Target, a DUF2750 domain-containing protein from Veronia: MDESGTTVESFVETTIRYHSVWSLWSVSGWVLCNSAFYQDTDVIPFWTSEADAAQHCNGEWRAFKPEKIELEEFINVWLPDLAKDDVLLGVEWDEALNGIELEAEELAVIYQKYFSVSH

Starting design, a 91-residue minibinder: SLDREALQEMVYGLSEEEFKEKLEEFKDYISEEEFELLMKFSKILRESGAKPKKPGGIANKLFADQDFSEEFYDEAAEFSDLMEKIYKLQQ

Folding the sequences together gives this model.
């Protein structure tokens, strides 16, 4: 049973509830990874909480710290720019950095569904 | 929160000579070893081919899937902490 759609919807609902998204930042910049599925493709991972992001600030990523992105900035600035640059989003990767990769346009459509809901 | 754009300007927006001159302003607050580390890592970052501007500043792939030594990663973390310290001293 494929639960990736459930994971993405949970990510969207949780970020809407808390008005924020989390990734990892250092003076070197935001963390940027190679895609596990596509050649020459960049991915930025995101989480719904500081604690979930912070669990990765070790090992090769020990210089990074969790950093909050306001939800309106994420939706209105990040997603369009990531789509433009063909950068994928990692969604709620677990402690071993396993998880899905998603196109920014796909995620944007899901957010639009929540904001265009019923009159 | 931390002014990420201003902090990165200290690293990516200055030449090696300009960065060195800025660090001299803080020589009473950093050791010789810390000064050497700051010079070393700022050069590494400047030469890393940081990606085009993103809406949250610069994204960098330096730490993606590379086999650096444990000392390298420890130094990177120390560099990050030192840069934040220097930024705060400017405030």
């Amino acid at each position: 049973m494929d639960e990736s759609g459930t994971t993405v919807e949970s990510f969207v609902e949780t970020t809407i509830r808390y008005h924020s998204v989390w990734s990892l930042w250092s003076v070197s910049g935001w963390v940027l990874c190679n895609s596990a599925f596509y050649q020459d493709t960049d991915v930025i991972p995101f989480w719904t909480s500081e604690a979930d992001a912070a669990q990765h600030c070790n090992g090769e990523w020990r210089a990074f710290k969790p950093e909050k992105i306001e939800l309106e900035e994420f939706i209105n600035v990040w997603l369009p720019d990531l789509a433009k640059d063909d950068v994928l989003l990692g969604v709620e990767w677990d402690e071993a950095l396993n998880g899905i990769e998603l196109e920014a346009e796909e995620l944007a459509v899901i957010y639009q569904k929540y904001f265009s809901v019923s009159h | 929160s931390l002014d990420r754009e201003a902090l990165q300007e200290m690293v990516y927006g200055l030449s090696e000579e300009e960065f060195k001159e800025k660090l001299e302003e803080f020589k009473d607050y950093i050791s010789e070893e810390e000064f050497e580390l700051l010079m070393k890592f700022s050069k590494i970052l400047r030469e890393s081919g940081a990606k085009p501007k993103k809406p949250g500043g610069i994204a960098n792939k330096l730490f993606a899937d590379q086999d650096f030594s444990e000392e390298f990663y420890d130094e990177a973390a120390e560099f990050s902490d030192l840069m934040e310290k220097i930024y705060k001293l400017q405030q």

The site on the target included strand residues W25, D42, K65 and E67, loops around S26–N34 and G59–F64, and a helical edge bearing W78, D81 and D85. The binder faced it mainly with helix 1, helix 4 and the long loop preceding helix 4. All structures and binding effects described here were predicted by computation, not measured.

## Mutant 1: K61R

This swap in the binder's long loop ranked better than the starting design. Arginine kept lysine's hydrogen bond to target N34 and salt bridge to D42, though not its packing there and on L32. The backbone of binder A64 also gained a hydrogen bond to N34, so the benefit may have come from a better-seated loop. This mutant became the current lead.

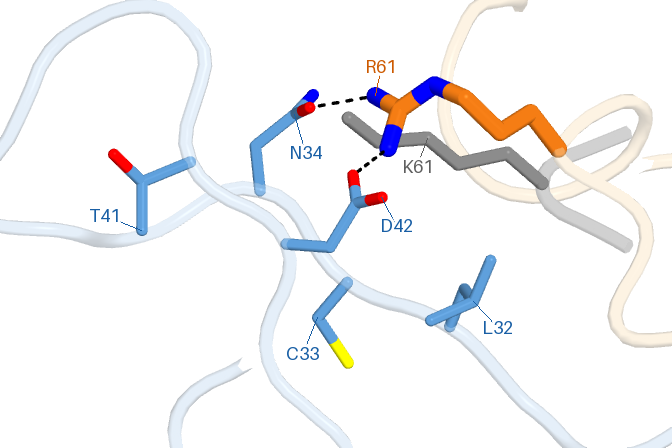
K61R beside target L32, N34 and D42, with the old side chain gray, the new one orange and target residues blue. Each close-up shows one of several predicted models, with close polar atoms joined by dashes; the text goes by what most predictions agree on, which may be fewer bonds.

## Mutant 2: R61F

Phenylalanine at the same position scored below the current lead. The ring could replace neither the hydrogen bond to target N34 nor the salt bridge to D42, and binder I58 lost its backbone hydrogen bond to target W30. Giving up these polar links with no local substitute probably explained the drop.

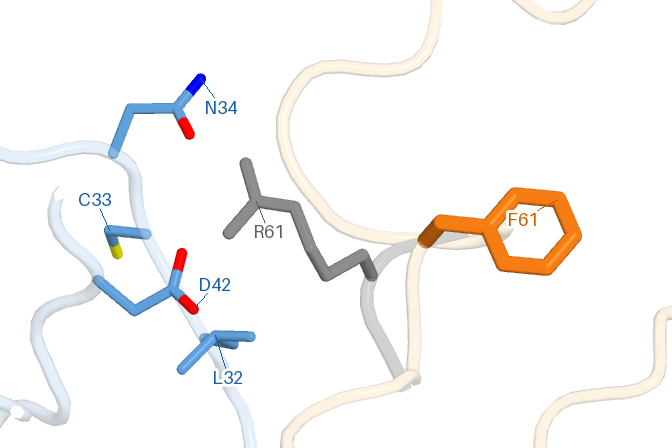
R61F with target L32, C33, N34 and D42.

## Mutant 3: A64D

With A64D, further along the loop, the design ranked worse. Alanine's backbone had hydrogen-bonded to target N34, whereas aspartate made no lasting contact. A short, negative side chain was plausibly ill suited to a patch that included hydrophobic L32 and acidic D42.

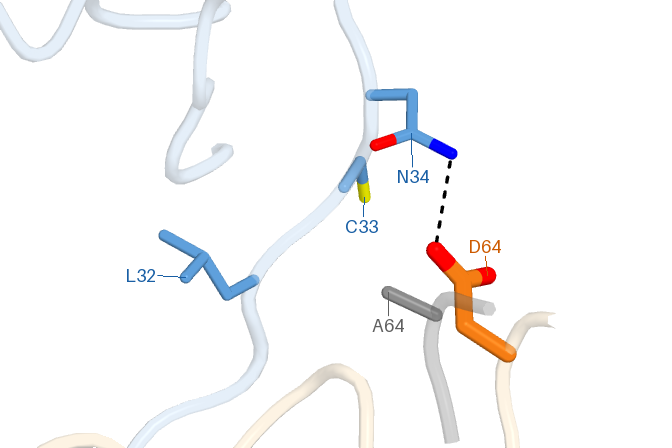
A64D with target L32, C33 and N34.

## Mutant 4: K51Q

The loop swap K51Q left the ranking essentially unchanged and was not kept. It removed a salt bridge to target D42, and glutamine found no other partner. That bridge was apparently dispensable, perhaps because binder R61 already paired with D42.

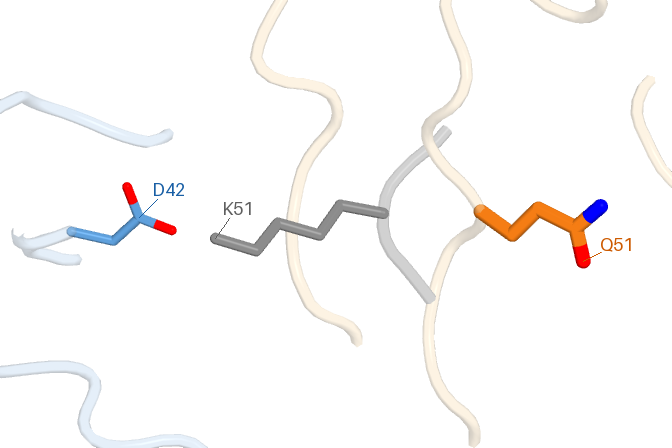
K51Q with target D42.

## Mutant 5: Q8N, N60Y, S80D

These swaps, in helix 1, the loop and helix 4 respectively, scored far below the current lead. Binder Q8 had rested on target W25 and V27 and hydrogen-bonded to the V27 backbone; the shorter asparagine only grazed them. Binder Y60 gained packing on target S28, while D80 gained a hydrogen bond to the V27 backbone and a salt bridge to K65. However, the loop lost backbone hydrogen bonds to target W30 and N34. The new contacts evidently did not compensate, though no single swap could be blamed.

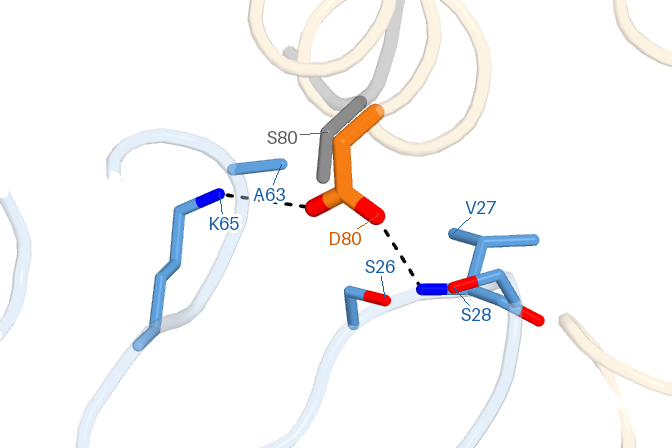
S80D with target S26, V27, S28, A63 and K65.

## Mutant 6: R61E, A64K, E84R

Two loop swaps and one in helix 4 together scored above the current lead. Binder E61 gave up arginine's bonds and put a negative charge near target D42, normally unfavorable. But binder K64 took over the D42 salt bridge and lay along L32, C33 and N34. In helix 4, E84 had paired with target K65; R84 instead packed against W25 and K65 and bridged to E67. Binder N60 also gained contacts with target S28 and F64.

Long basic side chains can cover a surface with their carbon stems while their tips reach an acid, which may explain the gain, although the swaps were not tested separately. All three were carried forward as the current lead.

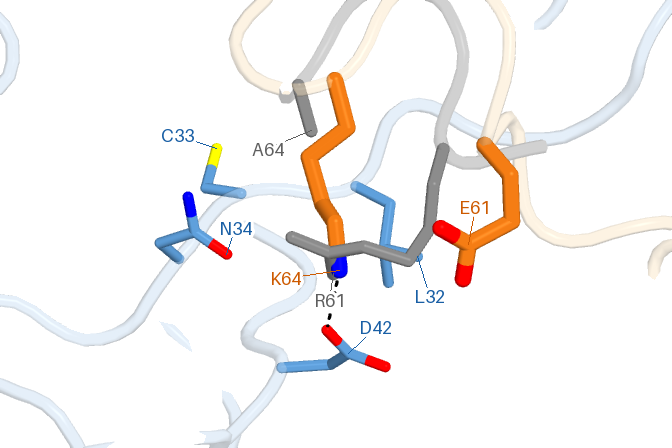
A64K and R61E with target L32, C33, N34 and D42.

## Mutant 7: Q8N, K64A, S80A

This combination ranked far worse, and the binder could not be placed on the target with confidence. In the current lead, Q8 had held target W25 and V27, K64 had covered L32–N34 and paired with D42, and S80 had hydrogen-bonded to the A63 backbone. Trimming all three may have removed too many anchors, but without a reliable pose the new contacts were unknown.

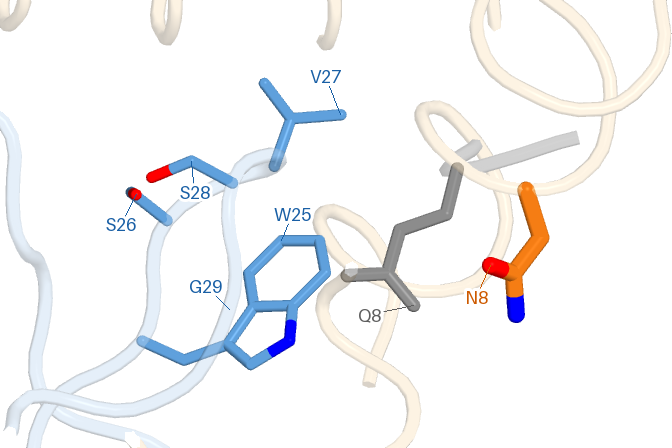
Q8N, laid onto the earlier design's pose, with target W25 through G29.

## Mutant 8: L7V, Q66N, D74I

The current lead scored above this mutant. In helix 1, V7 kept leucine's contact with target W25 and added V27, while loop residue N66 lost only a glancing contact with target E60. In helix 4, I74 still touched target R62 but could not form aspartate's salt bridge. That loss was a plausible cause, although binder Q8 and Y73 also lost some packing.

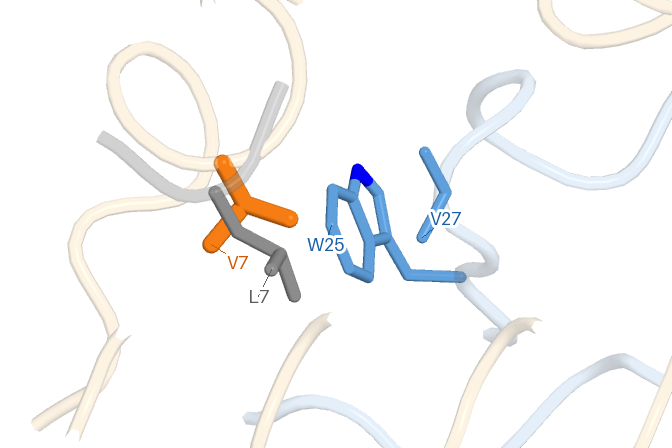
L7V with target W25 and V27.

## Mutant 9: Y12L, D81E, R84I

With one swap in helix 1 and two in helix 4, the design ranked far worse. Binder E81 preserved the salt bridge to target K65. L12, however, lost tyrosine's contact with target S28, and I84 lost arginine's packing on W25 and K65 and its bridge to E67. The two shorter, nonpolar side chains were the likelier culprits.

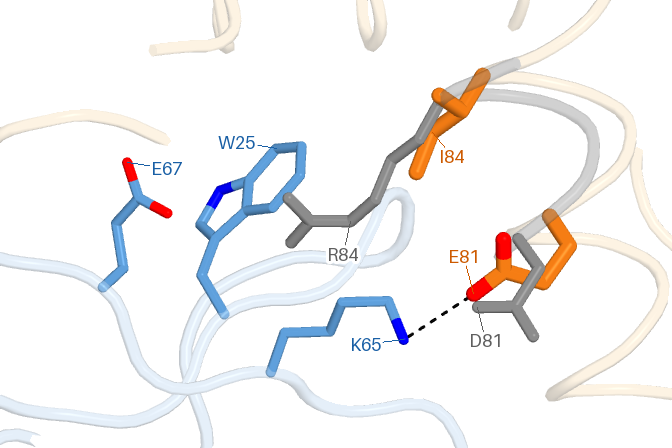
R84I and D81E with target W25, K65 and E67.

## Mutant 10: Y73K

Lysine at this helix 4 position scored below the current lead. Like tyrosine, it packed against target E60 and R62, and it added a salt bridge to E60. Yet its positive charge also sat near R62, and binder E70 now lay close to the like-charged E60. A neutral ring seemed better suited to a surface carrying both charges.

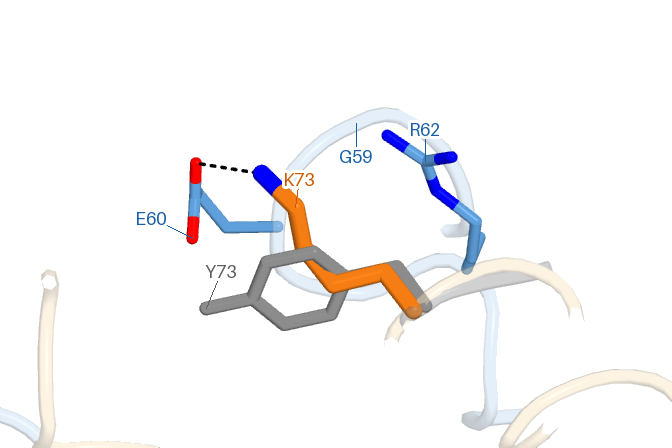
Y73K with target G59, E60 and R62.

## Mutant 11: P55Y, I58D, N60D

This set of loop swaps ranked far worse, and the pose shifted. Binder Y55 reached target L32, I44, W78, L82 and D85, far more than proline had, while position 58 stayed marginal. Binder N60 had hydrogen-bonded to target S28 and the W30 backbone and packed on G29 and F64; D60 lost all this and sat near acidic target E60. Binder Y12 and L45 also left target S28. The new hydrophobic contacts apparently could not make up for the original seating.

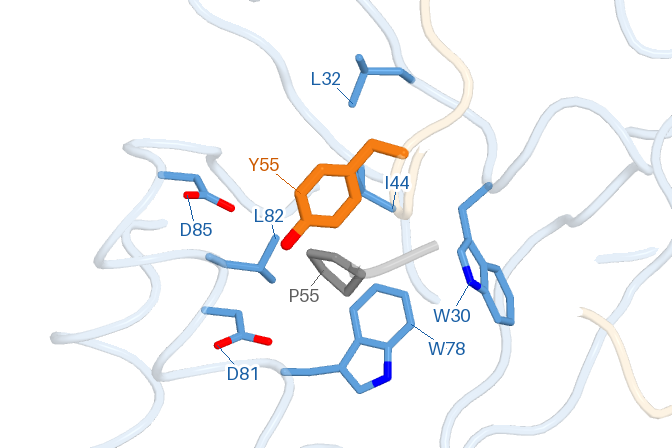
P55Y, with the old binder laid onto the new pose, among target W30, L32, I44, W78, D81, L82 and D85.

## Mutant 12: F79Y

Adding a hydroxyl to this helix 4 ring scored level with the current lead, which stayed in place. Tyrosine lost phenylalanine's contact with target V27, but binder L7 picked one up, possibly offsetting the loss.

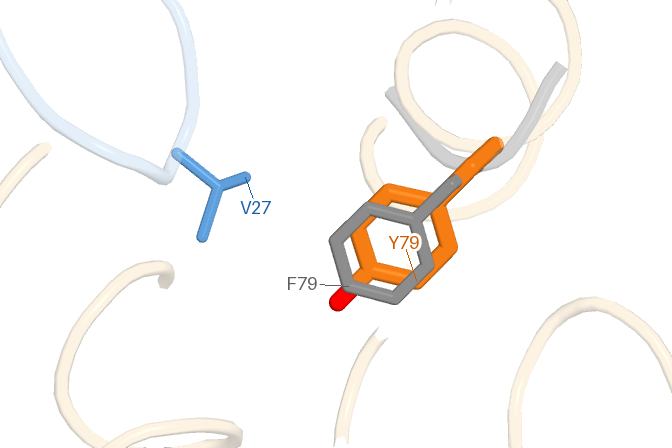
F79Y with target V27.

## Mutant 13: L45Q

This single swap in helix 3 scored far below the current lead. Glutamine kept leucine's packing on target S28 and added a hydrogen bond to it, so the contacts did not explain the result. One possibility is that leucine supported the binder's own fold.

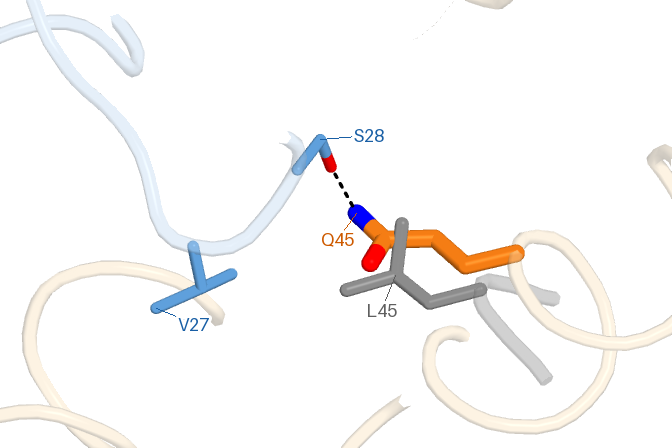
L45Q with target V27 and S28.

## Mutant 14: Q8Y

Tyrosine at this helix 1 position ranked worse. Glutamine's packing on target W25 and V27 and its hydrogen bond to the V27 backbone all disappeared, and the ring settled on nothing in their place. Together with the two Q8N mutants, this suggested that glutamine's reach and amide tip both suited the spot.

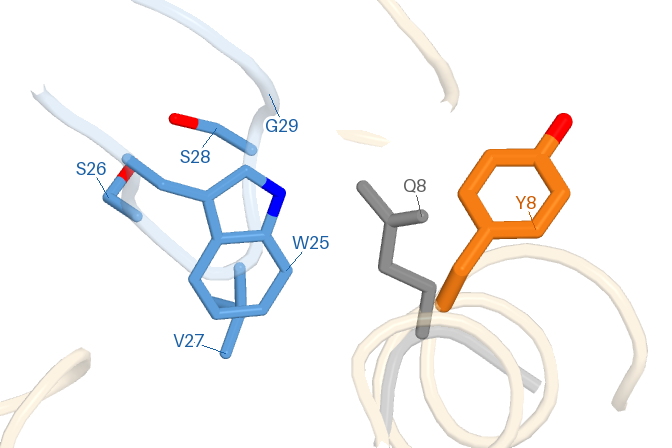
Q8Y with target W25 through G29.

## Mutant 15: G56F, F63W, K64M

These loop swaps ranked about even with the current lead and were not adopted. Binder F56 gained packing on target I44, W78 and L82 and a backbone hydrogen bond to W30. W63 kept contact with target F64, adding A63 and a hydrogen bond to S28. M64 covered target L32–N34 as lysine had, but without the D42 salt bridge. Gains and losses may have cancelled, or packing may have been the main contribution of position 64.

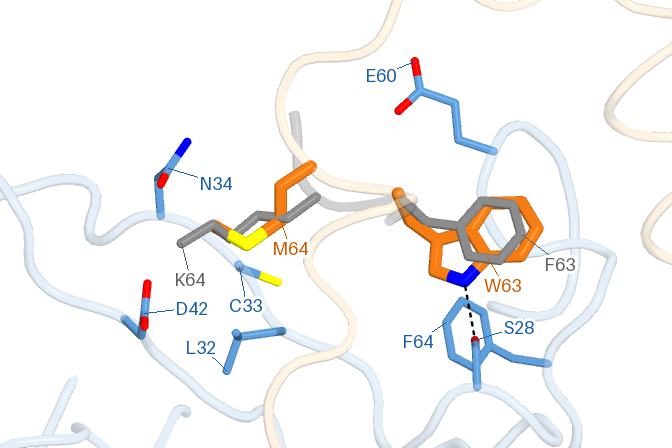
K64M and F63W with target S28, L32, N34, D42, E60 and F64.

## Mutant 16: N60D, F63R, R84I

Combining two loop swaps with one in helix 4 ranked far worse. Binder D60 lost asparagine's links to target S28, G29, W30 and F64. R63 left target F64 for L32, N34 and D42, while binder K64 lost its packing on L32 and N34, as if displaced. I84 retained only contact with target K65. Several anchors thus went at once, and their shares of the loss could not be separated.

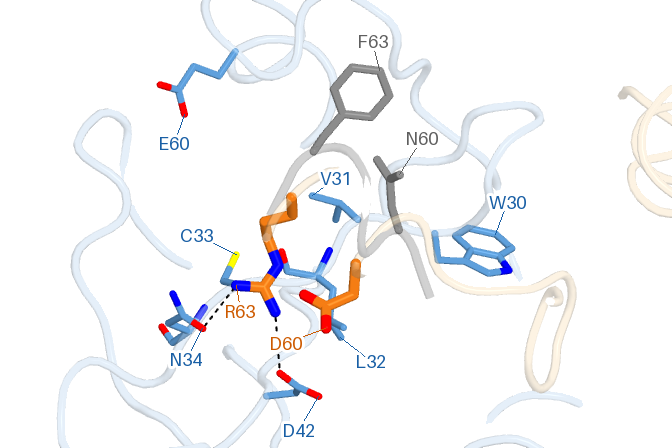
N60D and F63R with target W30, L32, N34, D42 and E60.

## What this target wants

The overall best was mutant 6, which carried K61E, A64K and E84R relative to the start, ranked better than it and had a confidently predicted interface.

Final design: SLDREALQEMVYGLSEEEFKEKLEEFKDYISEEEFELLMKFSKILRESGAKPKKPGGIANELFKDQDFSEEFYDEAAEFSDLMRKIYKLQQ

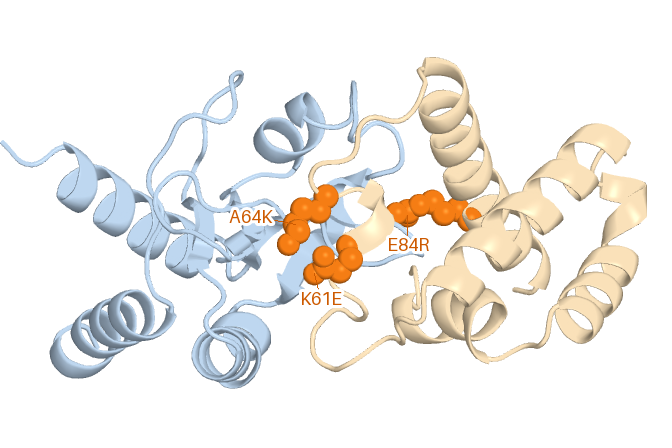
The final complex, with the target pale blue, the binder pale orange and side chains that differ from the start as orange spheres.

The predictions favored glutamine at binder position 8 against target W25 and V27, leucine at 45 beside S28, and neutral tyrosine at 73 over E60 and R62. With less certainty, because the swaps came in groups, they favored asparagine at 60 against S28–W30, a long side chain such as lysine at 64 along L32–N34, and arginine at 84 reaching W25 and E67. Acidic binder residues at 70, 74 and 81 complemented target R62 and K65. Positions 51 and 79 tolerated the swaps tried, and E61 was accepted alongside K64 and R84 without being shown to help.

The predictions disfavored aspartate at 64, phenylalanine at 61, and combinations that replaced N60 or shortened R84. Extra hydrogen bonds, salt bridges or aromatic packing did not by themselves improve predicted binding, especially when they came at the expense of established anchors.